Scientist: The target is a DUF2147 domain-containing protein from Polynucleobacter: MLKKQFILSACVLGLIAGNAHAQATDPAIGVWKTIDDKTNEPSSLIKIDEVNGKLEGTIIKTFPKPNEKPLVYCTLCKDDRKDKPILGMKIMTDLRRDKPGVWIDGKILDPEEGEIYRVKIATEDGKKMDVRGYIGVPLLGRTQVWYKAEQ

The starting design is a 68-residue minibinder: PDEDELGFRAALRFLRRVARRSPNPADRRRARRLLRILERQGRGASLSEPAFRMLARFMRRMARRRRQ

Computed backbone of the complex, before any changes:
């Protein structure tokens, strides 16, 4: 059946019905632009998807800064991401839904330092998202704001 | 929020203990600096990037010491 999506015309009906709601219902899902705090310029695009009931985030684009060496590989990573390309890297995992637009208890990699932090995210309107990295408890943290990217 | 507040208070207590009693003078200085930052910023505030990294490195160092 799976390889037969192009053959099984009848199964297309079920897939259309099953897929329509799962992919785009939460305002946190989509492509998000990160902002460099010092320059106020875009730093990257992160694609957030729901996989097995959890959110994951992947770097799908980076914006090089003119006066700095670009970070191309995660040379300081300590896990299976060590020396892997930053572009295409899954940096957010394990975010579980607390309520619509609010996902908690996740992990986020800082590819510059190769360190993993806990993370929570919150968006009310799907246009701005608070991304809070923290140590131990959320009260010991730093919040960045990401912006929904235009299609 | 109860667990978050308890964890924050526990972090402050830990930093105060290190600041007063650690045999390592550099760790005492780091703990005092982090206390000043956390107490001035208030609960739930967003730490600056340098302060957040300093706290993270400090906590990792302290975790390694406990393993001896």
């Amino acid at each position: 059946m799976l390889k037969k999506q192009f053959i099984l015309s009848a199964c297309v009906l079920g897939l259309i019905a099953g897929n329509a709601h799962a992919q785009a219902t939460d305002p946190a899902i989509g492509v998000w632009k990160t902002i460099d705090d010092k320059t106020n310029e875009p730093s990257s695009l992160i694609k957030i998807d729901e996989v097995n009931g959890k959110l994951e985030g992947t770097i799908i684009k980076t914006f090089p800064k003119p006066n700095e060496k670009p970070l191309v590989y995660c040379t300081l990573c300590k896990d299976d991401r060590k020396d892997k390309p930053i572009l295409g890297m899954k940096i957010m995992t394990d975010l579980r839904r607390d309520k619509p637009g609010v996902w908690i208890d996740g992990k986020i990699l800082d590819p510059e330092e190769g360190e993993i932090y806990r993370v929570k995210i919150a968006t009310e309107d799907g246009k701005k998202m608070d991304v809070r990295g923290y140590i131990g408890v959320p009260l010991l943290g730093r919040t960045q704001v990401w912006y929904k990217a235009e299609q | 929020p109860d667990e978050d507040e308890l964890g924050f208070r526990a972090a402050l207590r830990f930093l105060r203990r290190v600041a007063r009693r650690s045999p390592n003078p550099a760790d005492r200085r780091r703990a005092r600096r982090l206390l000043r930052i956390l107490e001035r910023q208030g609960r739930g505030a967003s730490l600056s990037e340098p302060a957040f990294r300093m706290l993270a490195r400090f906590m990792r160092r302290m975790a390694r010491r406990r393993r001896q």

Where do they meet?

Colleague: The target presents nonpolar Ile135, Pro138, Leu139 and Leu140, flanked by Tyr117, Arg132 and the Gly141 to Thr143 strand, plus acidic Asp110, Glu112, Glu113 and Glu115. The binder faces them with three helices and the loop before helix 3. Every structure and outcome here is computed, not measured.

Scientist: Taking that design as the parent, what about binder edits F8L/S48I/F52Y?

Colleague: Binder Phe8 rests on target Leu139 and Leu140, Ser48 grazes Arg142, and Phe52 nestles among Tyr117, Gly133, Tyr134, Ile135, Gly141 and Arg142. The predicted effect is strongly negative. No reliable pose emerges, so contacts cannot show which edit is responsible.

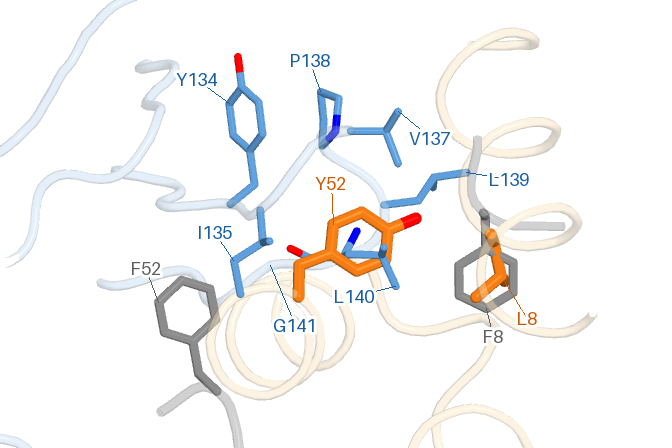
F52Y and F8L overlaid on the parent's pose near target Tyr134, Ile135, Leu139 and Leu140, with old side chains gray, new ones orange and target residues blue. Only one of the repeated predictions is pictured each time, with dashes for its possible hydrogen bonds; only those that persist from model to model count as bonds in the text.

Scientist: And F8Y/F14L/N24D?

Colleague: Of these binder residues, only Phe8 steadily touches the target. The modelled interaction gets stronger, and this variant becomes the parent. Tyr8 keeps an aromatic ring against target Leu139 and Leu140, while binder Gly44 gains a backbone hydrogen bond with Leu139. That bond may help, though no edit is isolated.

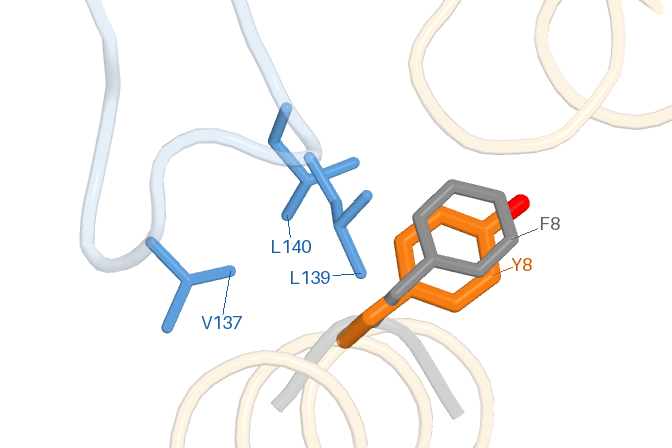
F8Y beside target Val137, Leu139 and Leu140.

Scientist: What does S48E/F52N/R53K do?

Colleague: Binder Ser48 skims target Arg142, Phe52 occupies its pocket, and Arg53 forms salt bridges with Asp110, Glu112 and Glu113. The modelled interaction gets much weaker, with no dependable pose. Small, polar asparagine probably cannot replace the ring, and lysine offers fewer hydrogen bonds than arginine.

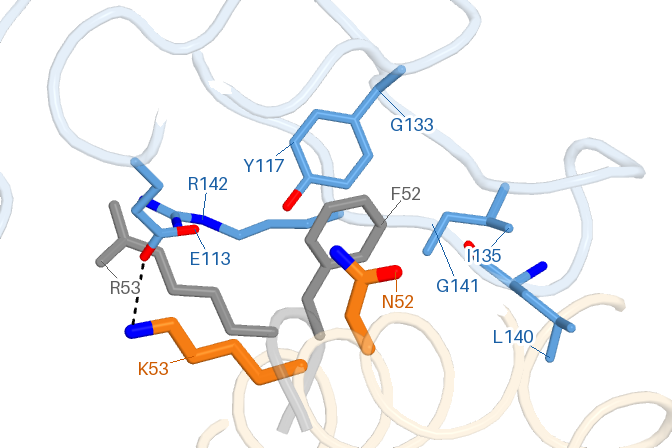
F52N and R53K with target Glu113, Tyr117, Ile135 and Arg142.

Scientist: How about Q41K/E49L?

Colleague: Binder Gln41 has no steady partner. Glu49 lies against target Arg142, but near the like charges of target Asp37 and Glu112. The predicted effect is neutral, so the parent stays. Leu49 keeps the Arg142 contact and removes the like-charge pairing, without a net gain here.

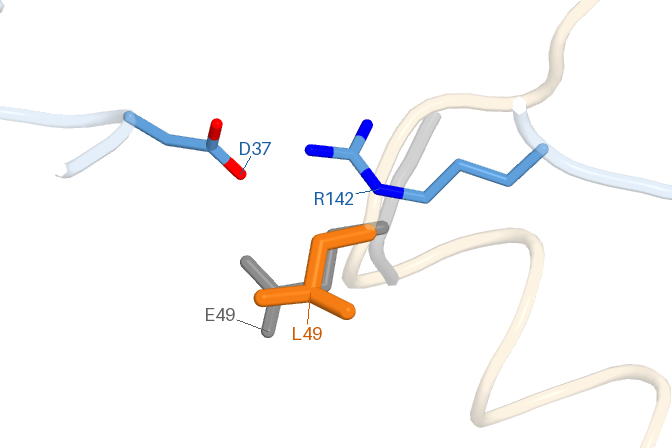
E49L with target Asp37 and Arg142.

Scientist: And E3P/A56G/R65K?

Colleague: Binder Glu3 brushes target Val137, Ala56 sits against Tyr117 and Ile135, and Arg65 makes no lasting contact. The predicted effect is positive, giving a new parent. Pro3 still brushes Val137, Lys65 stays free, and Gly56 touches its neighbours less than alanine does. The contacts don't explain the gain.

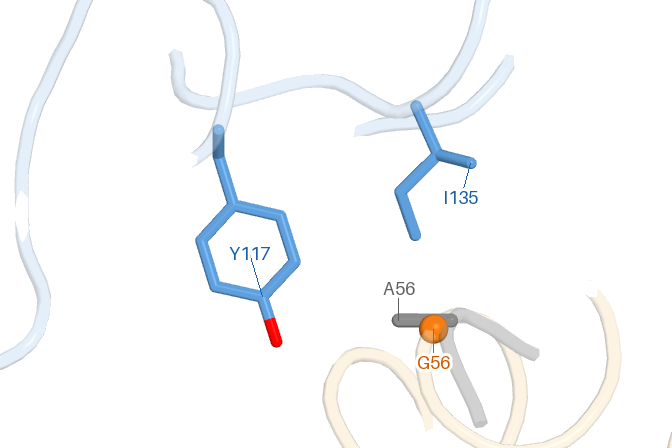
A56G beside target Tyr117 and Ile135.

Scientist: What happens with F52Y/R57Y?

Colleague: Binder Phe52 fills the pocket by target Tyr117, and Arg57 just reaches Glu113. The modelled interaction gets weaker. Tyr52 keeps the ring's contacts and hydrogen-bonds to the backbone of target Gly133 and Tyr134, but Tyr57 touches nothing steadily, and binder Asp4 leaves Pro138. The new bonds may not repay burying a hydroxyl, or losing a positive charge may hurt.

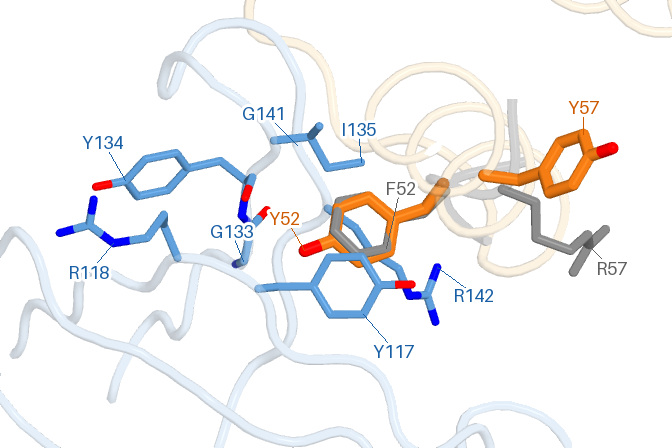
F52Y and R57Y with target Tyr117, Gly133, Tyr134 and Ile135.

Scientist: And P3I/G44R/M59K?

Colleague: Binder Pro3 grazes target Val137, Gly44's backbone hydrogen-bonds to Arg132 and Leu139, and Met59 leans on Ile135. Here the predicted effect is large and negative. Ile3 drifts free, Arg44 loses those bonds, and Lys59 brings a charge beside nonpolar Ile135. The loop may need a backbone shape that glycine adopts most easily.

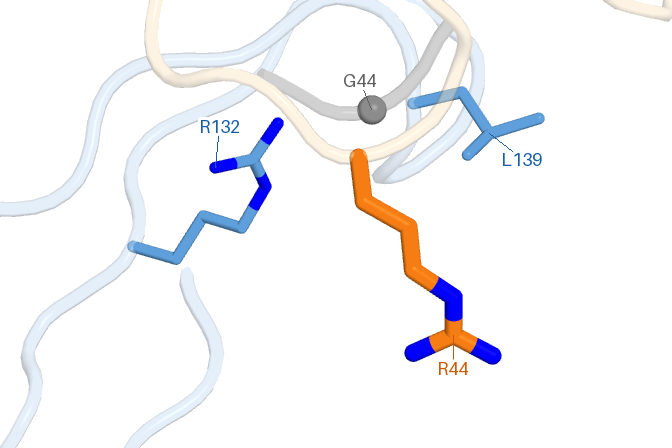
G44R near target Arg132 and Leu139.

Scientist: What about G7P/R57Y/M59S?

Colleague: Binder Gly7 lightly touches target Val137, Arg57 skims Glu113, and Met59 covers Ile135. The modelled interaction gets far weaker. Pro7 presses on Val137, but Tyr57 has no partner and Ser59 hardly reaches Ile135. Binder Asp4 and Leu38 also lose target Pro138 and Leu140, respectively. Proline may distort helix 1, while serine gives up nonpolar surface.

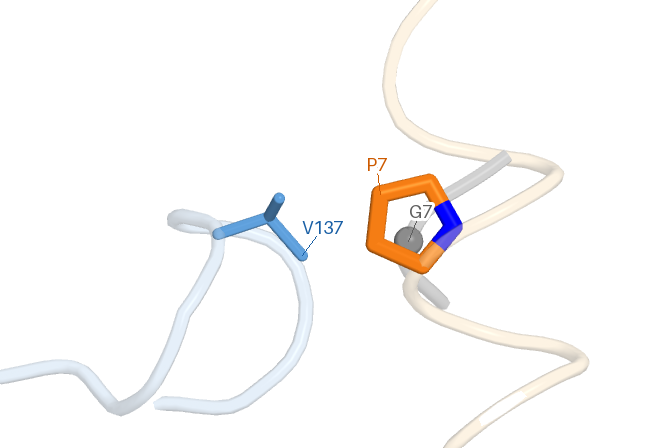
G7P beside target Val137.

Scientist: How does G44Y/E49P/L55F fare?

Colleague: Binder Gly44 bonds to target Arg132 and Leu139, Glu49 meets Arg142, and Leu55 contacts Ile135 and Leu140. The predicted effect is sharply negative. Pro49 and Phe55 keep those partners, but Tyr44 loses the backbone bonds, and binder Arg53 loses its Glu112 salt bridge. Disturbing the loop is again a plausible cause.

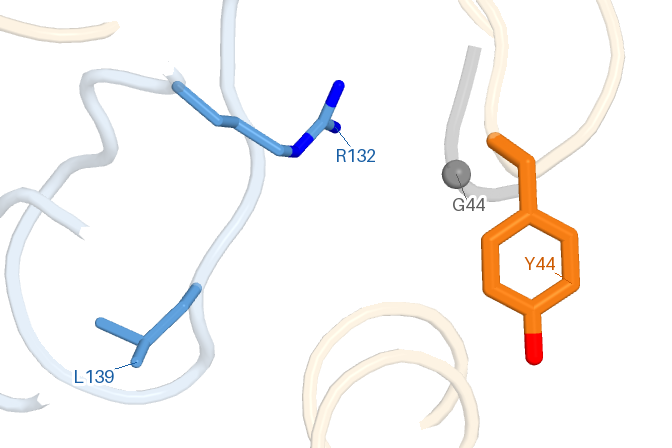
G44Y near target Arg132 and Leu139.

Scientist: And D4Q/E5D/G44S?

Colleague: Binder Asp4 rests on target Pro138, Glu5 brushes Leu139, and Gly44 makes its backbone bonds. The modelled interaction gets weaker. Gln4 adds contact with Leu139 and Asp5 changes little, but Ser44 loses the bonds. Even a small side chain seems to upset this loop.

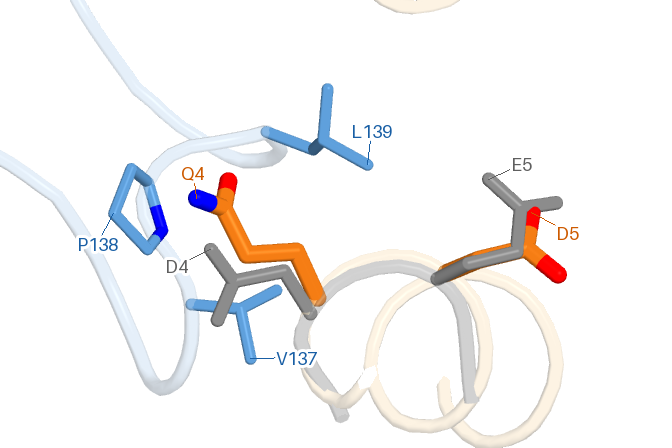
D4Q and E5D with target Val137, Pro138 and Leu139.

Scientist: What does R43P/E49L give?

Colleague: Binder Arg43 lies against target Leu139, and Glu49 against Arg142, close to acidic Glu112. The predicted effect is positive, and both edits carry forward. Pro43 and Leu49 keep the Leu139 and Arg142 contacts, and binder Arg57 gains a salt bridge with Glu113. Proline may steady the loop while leucine removes repulsion. Since E49L with Q41K is neutral on an earlier parent, leucine alone may not suffice.

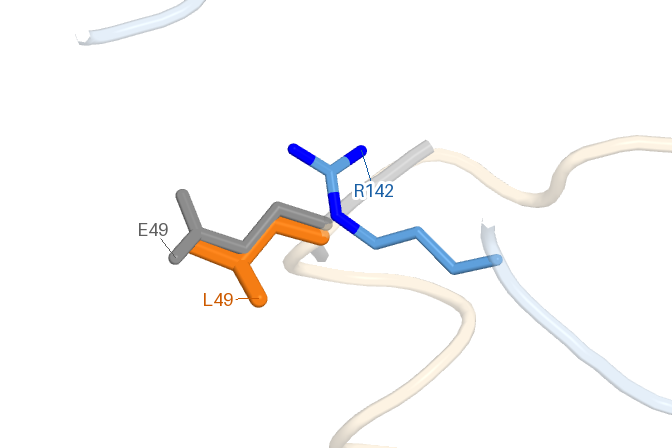
E49L beside target Arg142.

Scientist: And E5V/F52N/R53Y?

Colleague: Binder Glu5 grazes target Leu139, Phe52 sits in its pocket, and Arg53 pairs with the acidic patch. The modelled interaction gets much weaker, and the pose is uncertain. Removing both the pocket's ring and the neighbouring positive charge is the likely reason.

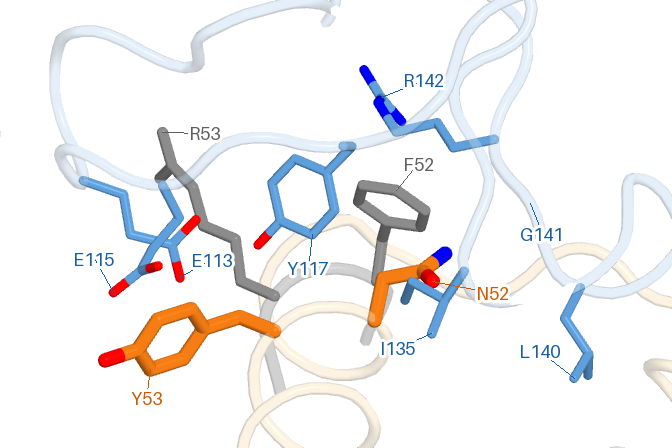
F52N and R53Y overlaid on the parent's pose near target Glu113, Tyr117, Ile135 and Arg142.

Scientist: What about Y8F/L47I/R60Y?

Colleague: Binder Tyr8 covers target Leu139 and Leu140. Leu47 lies on Gly141 and bonds through its backbone to Gly141 and Arg142, while Arg60 forms salt bridges with Glu113 and Glu115. The predicted effect is strongly negative. Phe8 keeps its contacts and Ile47 its bonds, but Ile47 no longer nestles against Gly141 and Tyr60 has no steady partner. The lost salt bridges probably matter, despite added contacts from binder Ser46 and Arg53.

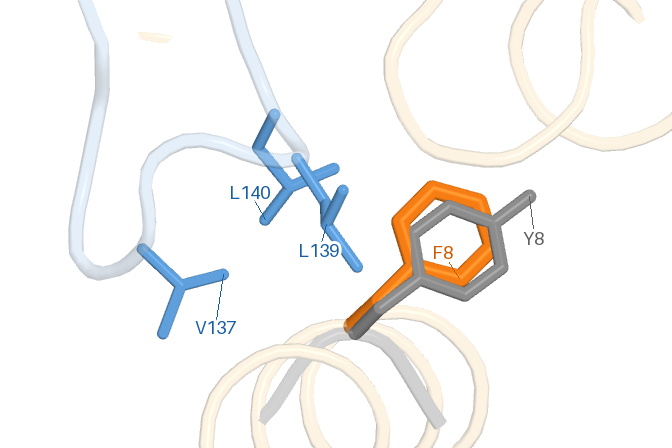
Y8F with target Val137, Leu139 and Leu140.

Scientist: And L6R/R66A?

Colleague: Neither binder residue consistently touches the target. The modelled interaction is essentially unchanged, and the parent stays. The replacements make no steady contact either, which probably explains it.

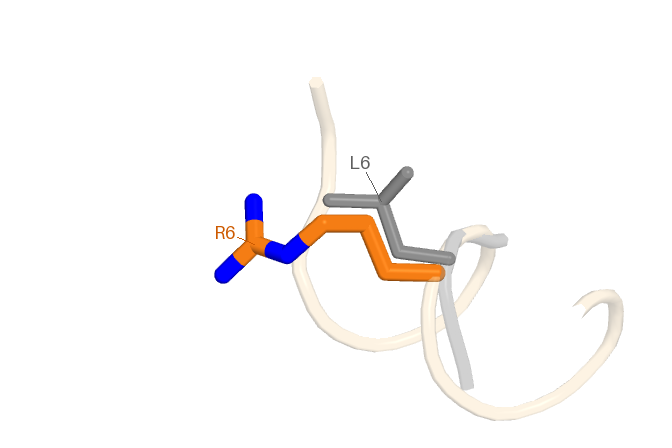
L6R, with no target residue close enough to draw.

Scientist: How about G44E/S46V?

Colleague: Binder Gly44 bonds to target Arg132 and Leu139, and Ser46 hydrogen-bonds to the Thr143 backbone. A large negative effect is predicted. Glu44 loses contact, and Val46, lacking a hydroxyl, lies against Leu140 and Gly141 instead. Binder Ala45 and Leu47 lose their bonds to Arg132 and Gly141, respectively, suggesting that the whole loop slips.

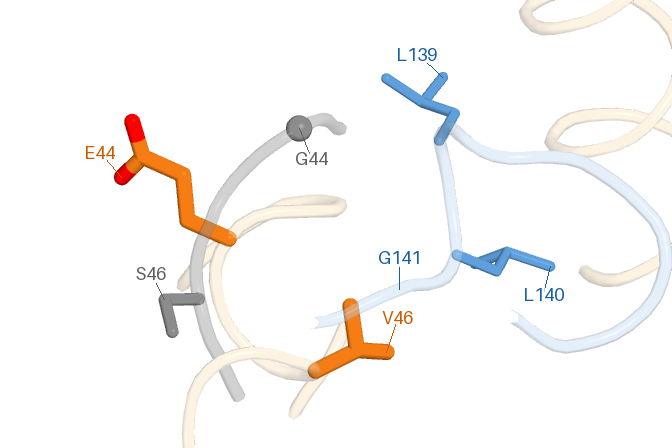
S46V and G44E near target Leu139, Leu140 and Gly141, with the parent overlaid on the variant's pose.

Scientist: And Y8F/L49E/G56A?

Colleague: Binder Tyr8 contacts target Leu139 and Leu140, Leu49 meets Arg142, and Gly56 skims Tyr117 and Ile135. The modelled interaction gets weaker. Phe8 keeps its partners and Ala56 makes fuller contact, but Glu49 sits near target Asp37, and binder Arg60 loses its Glu113 salt bridge. Poorer charge matching may contribute, though these reversions are not separated.

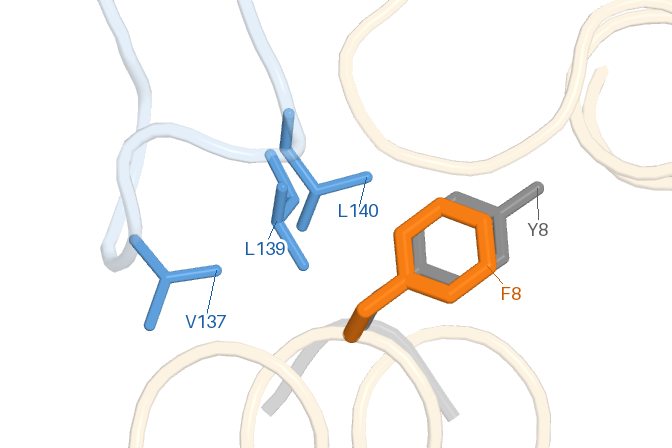
Y8F beside target Val137, Leu139 and Leu140.

Scientist: Which design is best overall?

Colleague: The one carrying E3P/F8Y/F14L/N24D/R43P/E49L/A56G/R65K. Its modelled interaction is much stronger than the starting design's, with a confidently predicted interface: PDPDELGYRAALRLLRRVARRSPDPADRRRARRLLRILERQGPGASLSLPAFRMLGRFMRRMARKRRQ

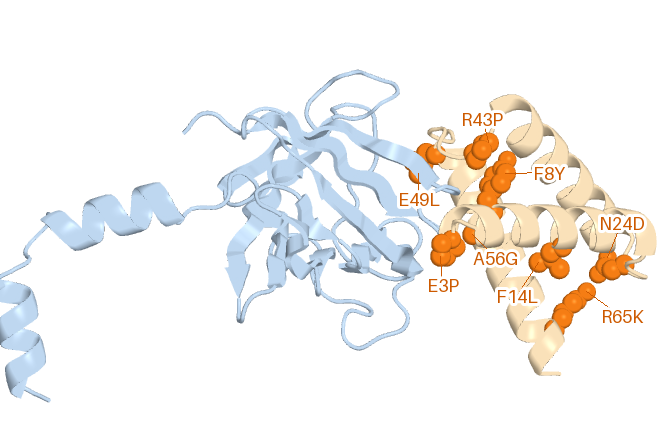
The final complex, with the target pale blue, the binder pale orange and side chains that differ from the start as orange spheres.

Scientist: So what does this target want from a binder?

Colleague: The predictions favor phenylalanine at binder position 52, in the pocket by target Tyr117 and Ile135. Around it, binder Tyr8, Leu38, Pro43, Leu55 and Met59 supply nonpolar surface for target Ile135, Leu139 and Leu140. Binder Arg53, Arg57 and Arg60 match the acidic patch, with uncharged Leu49 against target Arg142. The binder loop from 44 to 47 supplies hydrogen bonds, mostly through its backbone, and appears to need Gly44 and a hydroxyl at 46.

Because the edits come in groups, individual roles remain inferences. Still, the predictions argue against replacing binder Gly44, putting asparagine or tyrosine at 52, trading the interface arginines for tyrosine, making 59 polar, or placing proline at 7.